Designing a minibinder against a UPF0311 protein

A surface that mixes greasy patches with polar and charged groups poses a double problem: a binder must cover the former closely while finding partners for the latter as it displaces their water. The target here, the UPF0311 protein CITRIK5_60430 from Micrococcaceae, offered such a surface to a 78-residue helical minibinder. Every structure and binding outcome below came from a prediction model, and nothing was measured in the laboratory.

Target sequence: MSQISTPASAAPASVSISGHPDGATGPTPPRLEFLATVAVDVAEPVEVGRTHRGLRRVIPITGGTVTGPGLNGRILPGGADFQLIHSDTASDLDARYVIETDDGDRLYVMNAAYRTGSAEDISALARGERVPAERIYFRCAPRFEVAGETWSWLESTVVIGSGRREPSQVIIDLWTVC

Starting binder: SNDKERLYRIYSKMVREGKISISERQFKAAVLSQKKFYRENGLEDKLEEILELSDENPEEAYRRAYDFKKDYLERKGR

At the start, the binder's helix 2 lay against the target, with R25, Q26 and A29 around target W153 and with S33 and K36 at target D103. Binder K69 and K70, in helix 4, formed salt bridges with target D102. This design was the first running best, and each round altered the running best of the moment.

1. The changes A29->I and K69->N gave a much poorer predicted binder, which the model could not place reliably. Binder A29 had nestled against target T150, W151 and W153, where a branched isoleucine may not have fitted. Asparagine also lacked the charge for K69's salt bridge to target D102. Either could have been responsible, and neither was kept.

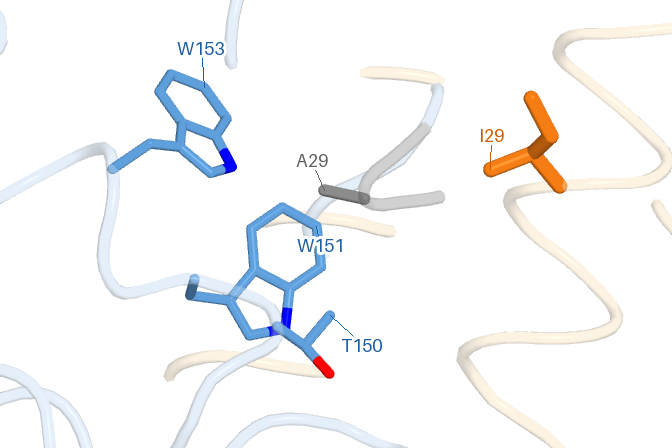
A29->I beside target T150, W151 and W153, with the old side chain gray, the new one orange and the target's residues blue. Only one of the repeated predictions is pictured each time, with dashes for its possible hydrogen bonds; only those that persist from model to model count as bonds in the text.

2. With R25->Y and Y62->M, the design was a far poorer predicted binder and was dropped. No dependable binding arrangement emerged. Binder R25 had lain against target W153 while hydrogen bonding to target T157, a double role that suits a long, flexible side chain and that a rigid tyrosine might not reproduce. Binder Y62, in helix 4, had only grazed target P69.

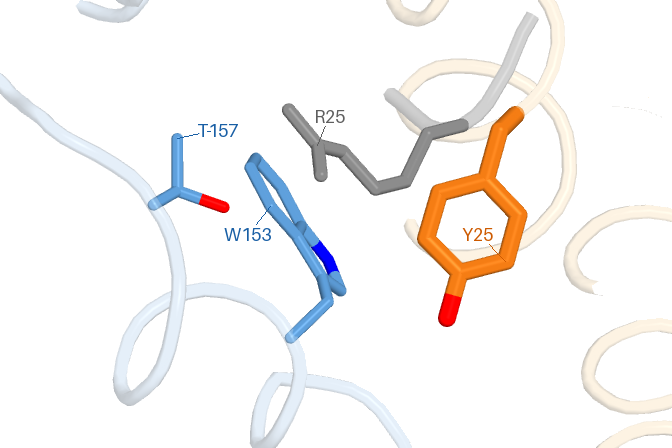
R25->Y with target W153 and T157.

3. Next came A29->T, K70->L and R78->D, together a much poorer predicted binder, again of uncertain placement. Threonine put a branch where alanine had fitted. Leucine could not preserve K70's salt bridge to target D102, and aspartate reversed the terminal charge that had paired with target E100. All were discarded.

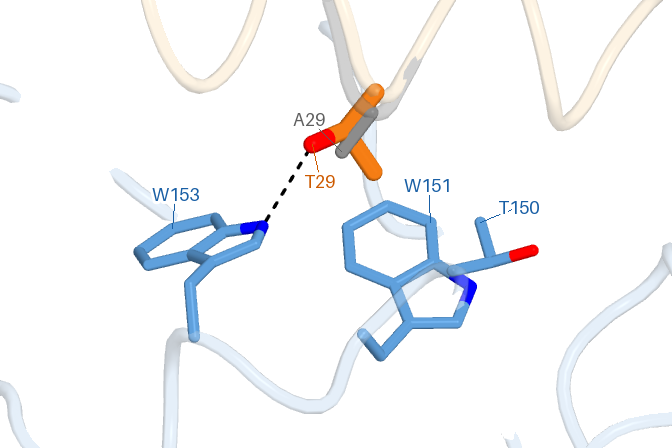
A29->T with target T150, W151 and W153.

4. The pair S23->N and R78->N made a poorer predicted binder, so the starting design stood. In the loop before helix 2, binder N23 touched target E33 and hydrogen bonded to target T176, but the backbone hydrogen bond from S23 to E33 was gone. Binder N78 lost the arginine's links to target E100 and T101. The new contacts apparently did not repay these losses.

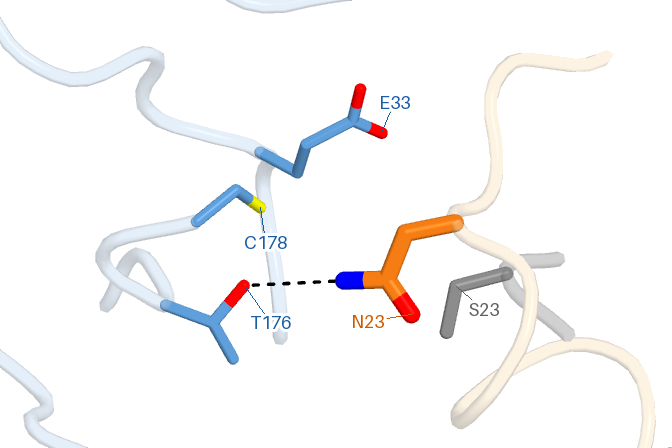
S23->N with target E33, T176 and C178.

5. Combining A29->G with A30->F yielded a far poorer predicted binder, with no trustworthy position on the target, and neither change was retained. Glycine removed the methyl group that met the target's tryptophans, and it tends to loosen helices. Phenylalanine added a large ring where binder A30 had skimmed target P69, G70 and W151, possibly crowding the interface.

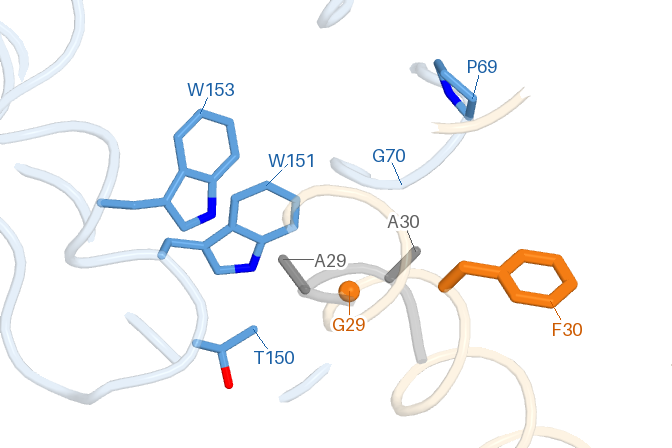
A29->G and A30->F with target P69, G70, T150, W151 and W153.

6. The changes K4->R and F27->K produced a better predicted binder, and both entered the running best. Binder K4, in helix 1, had made no lasting contact. R4 lay against target T65, T67 and G73, hydrogen bonded to the G73 backbone and formed a salt bridge with target D102. The binder resettled, bringing its L7, Y8 and Y11 onto target T67, N72 and F34, respectively, while binder S33 lost target D103 and binder K36 lost target D105. Arginine's flat, charged tip can serve several partners at once and plausibly anchored helix 1. Position 27 stayed clear of the target, although an indirect contribution was not excluded.

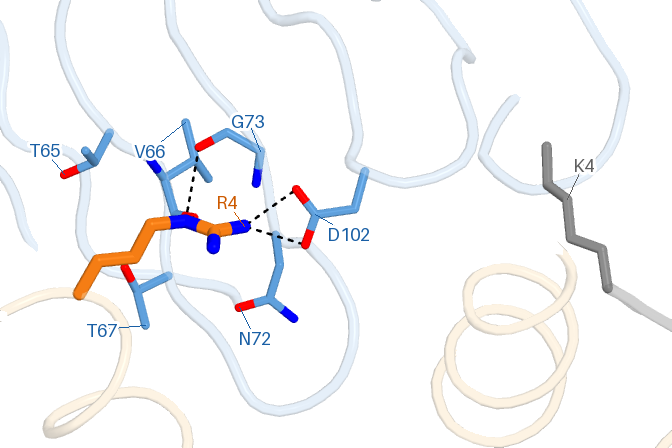
K4->R with target T65, V66, T67, N72, G73 and D102.

7. Changing R4->K, Y8->Q and Y11->V left a much poorer predicted binder, which was set aside. None of the new side chains held the target, and the binder moved. Its Y11 had covered target F34, T37 and the stretch from T67 to P69, with a hydrogen bond to T37, and valine has neither that reach nor a hydroxyl. Lysine preserved the charge at position 4, but in this company charge did not preserve the contacts.

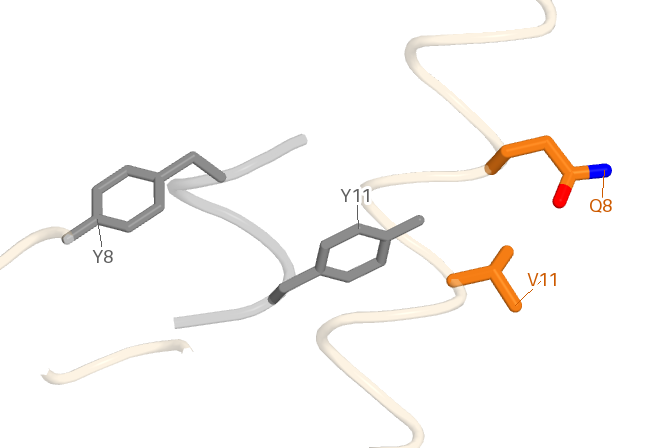
Y11->V and Y8->Q, with no target residue near enough to draw.

8. The set S12->M, R64->K and K70->E was a better predicted binder and became the running best. Binder S12, in helix 1, had just brushed target P69, whereas M12 rested against it. A flexible, nonpolar methionine suits a proline ring, which may explain the gain, though binder Y11 gave up target G68 and P69 and binder S33 lost a hydrogen bond to target W151. Binder positions 64 and 70 had no persistent contact just before or after this round, and their share could not be separated.

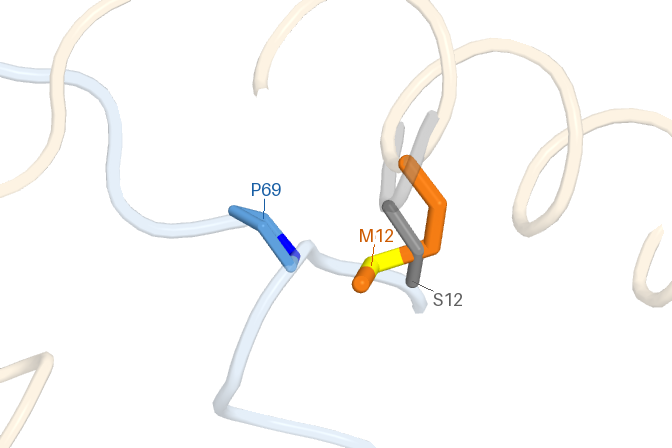
S12->M with target P69.

9. After R4->Q and S23->K, the design was a far poorer predicted binder and went no further. Binder R4 had by now been hydrogen bonding to the backbones of both target V66 and G73, as well as pairing with target D102. The shorter, neutral glutamine kept none of this. Binder K23 brought a positive charge near target R31, a likely repulsion, and the binder shifted so that its L7 and Y8 lost their partners.

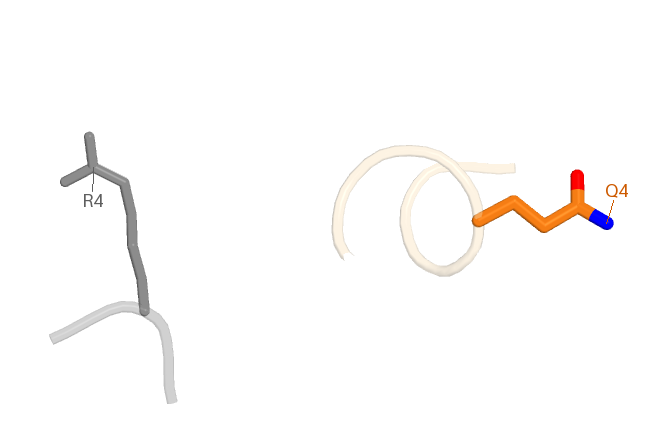
R4->Q, with no target residue within drawing range.

10. Together, Y8->T, S33->N and Y66->H gave a poorer predicted binder and were not adopted. Binder T8 hydrogen bonded to target N72, and binder N33 to target T101 and the backbones of G70, N72, D102 and D103. However, binder R4 lost its backbone partners, binder L7 left target T37, and H66 lost the tyrosine's faint touch on target P69 and G70. Buried hydrogen bonds must repay the cost of shedding water, and these may not have offset the loosening of helix 1.

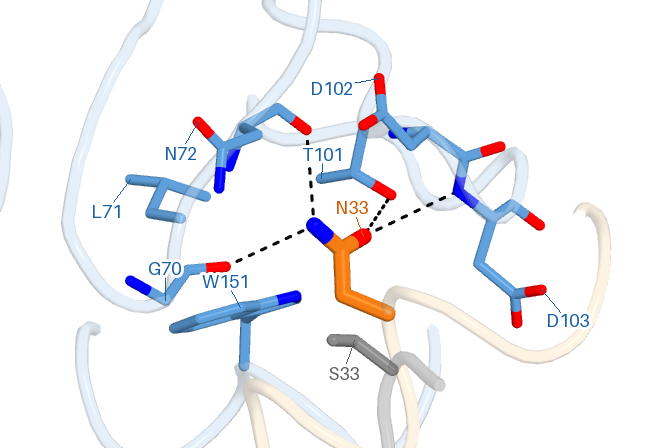
S33->N with target G70, N72, T101, D102, D103 and W151.

11. A variant carrying L7->A, I20->M and L32->Q was a poorer predicted binder, leaving the running best unchanged. Binder L7 had spanned target I4, T37 and T67, but alanine reached only T67. Binder M20 kept target F34 and added P69, and binder Q32 closed on target T150. Binder M12, meanwhile, lost P69. Thinner packing beneath helix 1 was a plausible cause.

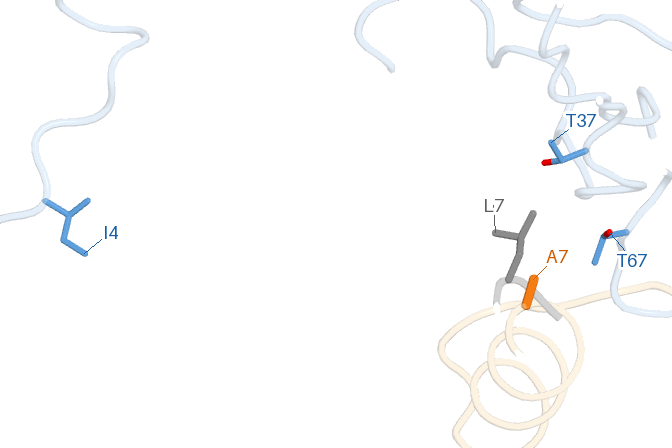
L7->A with target I4, T37 and T67.

12. The changes R4->I, M12->F and A29->I resulted in a much poorer predicted binder that could not be positioned with confidence, and they were abandoned. Isoleucine at position 4 could form neither the arginine's hydrogen bonds nor its salt bridge. The other changes put a rigid ring by target P69 and a branched side chain by the target's tryptophans, so the blame could not be apportioned.

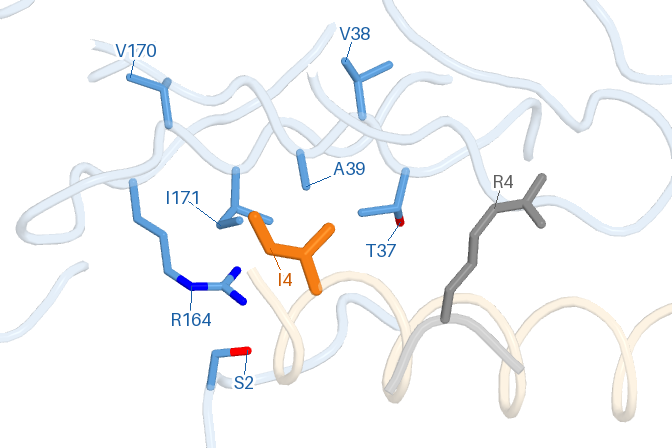
R4->I with target residues including T37, V38, A39 and R164.

13. With I22->Y, R25->H and S33->N came a far poorer predicted binder, also discarded. Binder Y22 kept target P69 and hydrogen bonded to the backbone of target G70. Binder H25 still met target W153 but lost T157, and binder N33 traded target D103 for W151. The hydrogen bond between the backbones of binder S21 and target F34 disappeared, suggesting that the bulkier tyrosine had displaced the loop.

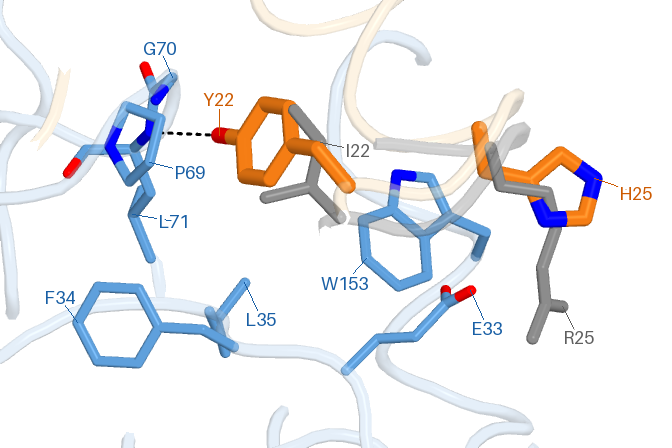
I22->Y and R25->H with target F34, P69, G70 and W153 among the residues shown.

14. Introducing R4->E, S21->K and A29->S made a poorer predicted binder, and the running best remained. Binder E4, now of the same charge as target D102, held nothing, and binder L7 and Y8 lost contacts as the binder moved. Binder K21 lost the backbone pairing with target F34. The small S29 stayed against target T150 and W151 and hydrogen bonded to the T150 backbone and W153, so the damage probably lay elsewhere.

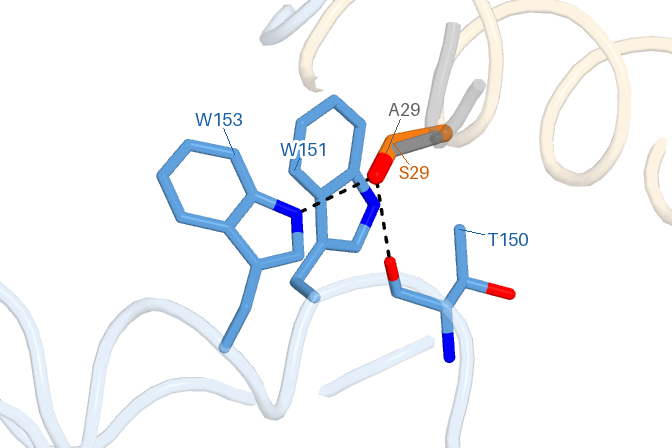
A29->S with target T150, W151 and W153.

15. The combination of L7->P, E24->D and R25->H was a poorer predicted binder and was not carried forward. Binder P7 retained only target T67, and nearby R4 lost target T65, V66 and T67, consistent with proline distorting helix 1. Binder H25 again kept target W153 without bonding to T157. Binder position 24 engaged nothing in either form.

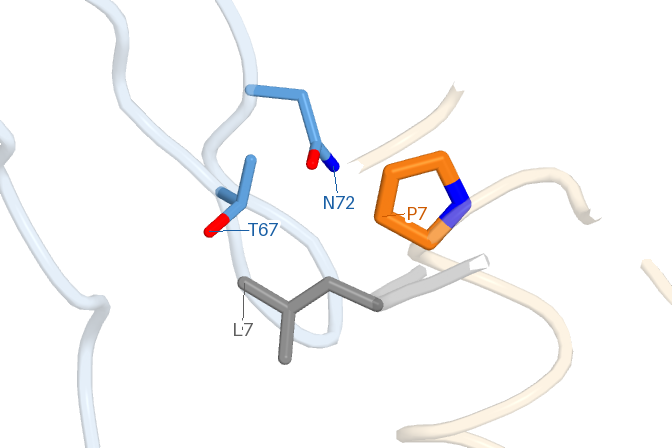
L7->P with target T67 and N72.

16. Making I22->N and L32->A gave a much poorer predicted binder, so both were dropped. Binder I22 had supplied nonpolar cover for target P69, whereas asparagine hydrogen bonded to target R31 instead. The binder shifted, and its R4 lost target T65, V66 and T67. Since position 32 only grazed target T150 before and after, the isoleucine seemed the likelier loss, though L32 may have helped the binder's own fold.

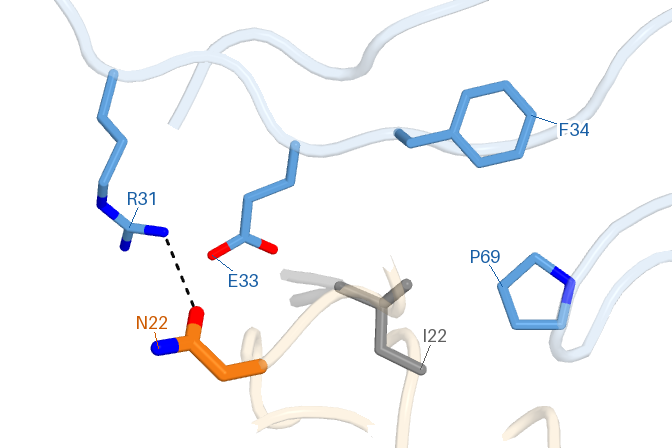
I22->N with target R31, E33, F34 and P69.

17. The changes Y8->D, K19->Y and S23->R added up to a far poorer predicted binder and were rejected. Binder D8 lost target N72, and loop position 19 stayed out of contact. Binder R23 gained a salt bridge to target E33 but, like the earlier lysine, sat near the positive target R31. The binder moved and its R4 lost contacts, costs that the salt bridge apparently could not cover.

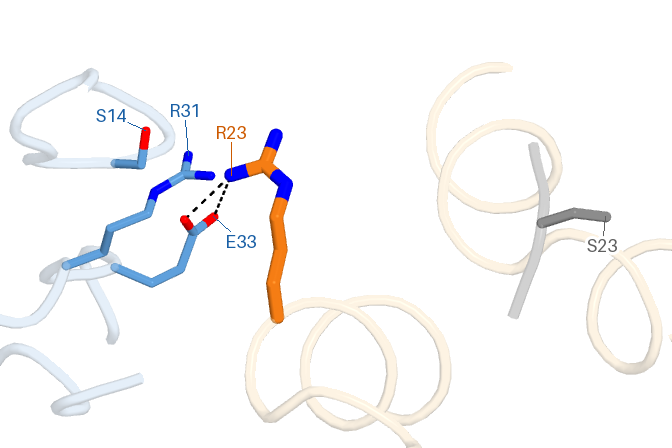
S23->R with target S14, R31 and E33.

18. Pairing R4->D with I20->S produced a much poorer predicted binder, and neither was kept. The short, acidic D4 was ill suited to the neighborhood of target D102 and made no lasting contact. Binder S20 only skimmed target F34, which isoleucine had covered. The binder shifted, and its L7 and Y8 again lost their hold.

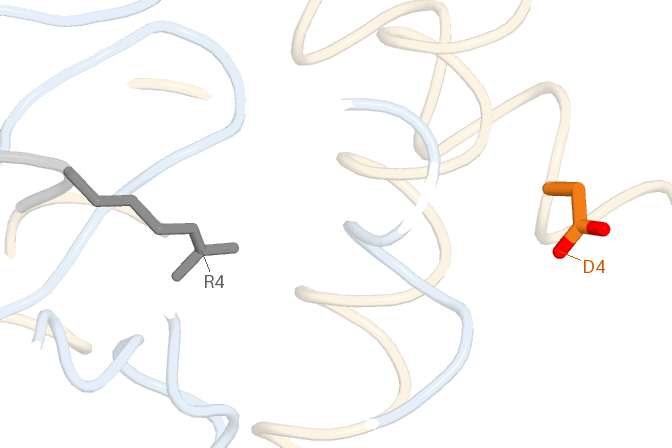
R4->D, with no target residue close enough to appear.

The best design overall came from round 8 and carried K4->R, S12->M, F27->K, R64->K and K70->E. It was a far better predicted binder than the start, with a confidently modelled interface.

Final binder: SNDRERLYRIYMKMVREGKISISERQKKAAVLSQKKFYRENGLEDKLEEILELSDENPEEAYRKAYDFKEDYLERKGR

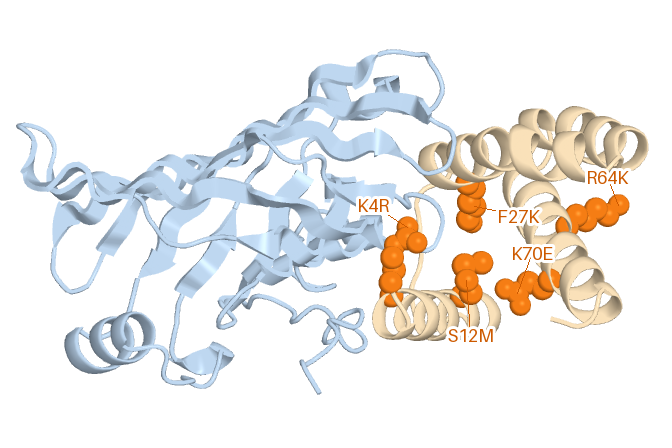
The final complex, with the target pale blue, the binder pale orange and the side chains that differ from the start as orange spheres.

Because changes always came in groups, the preferences at single positions remain inferences. In helix 1, the predictions favor arginine at binder position 4, reaching target D102 and the V66 and G73 backbones. They favor leucine at 7 against target I4, T37 and T67, tyrosines at 8 and 11 against target N72 and F34, and methionine at 12 against target P69. In the following loop, they favor isoleucines at 20 and 22 over target F34 and P69, with serines at 21 and 23 whose backbones bond to target F34 and E33. In helix 2, they favor R25 and Q26 beside target W153, and small residues at 29 and 30.

The predictions disfavor replacing binder R4, shrinking the side chains beneath helix 1 or putting proline there, placing positive charge at 23 near target R31, and using branched residues or glycine at 29. They also argue against accepting new hydrogen bonds at the expense of existing packing and backbone pairing.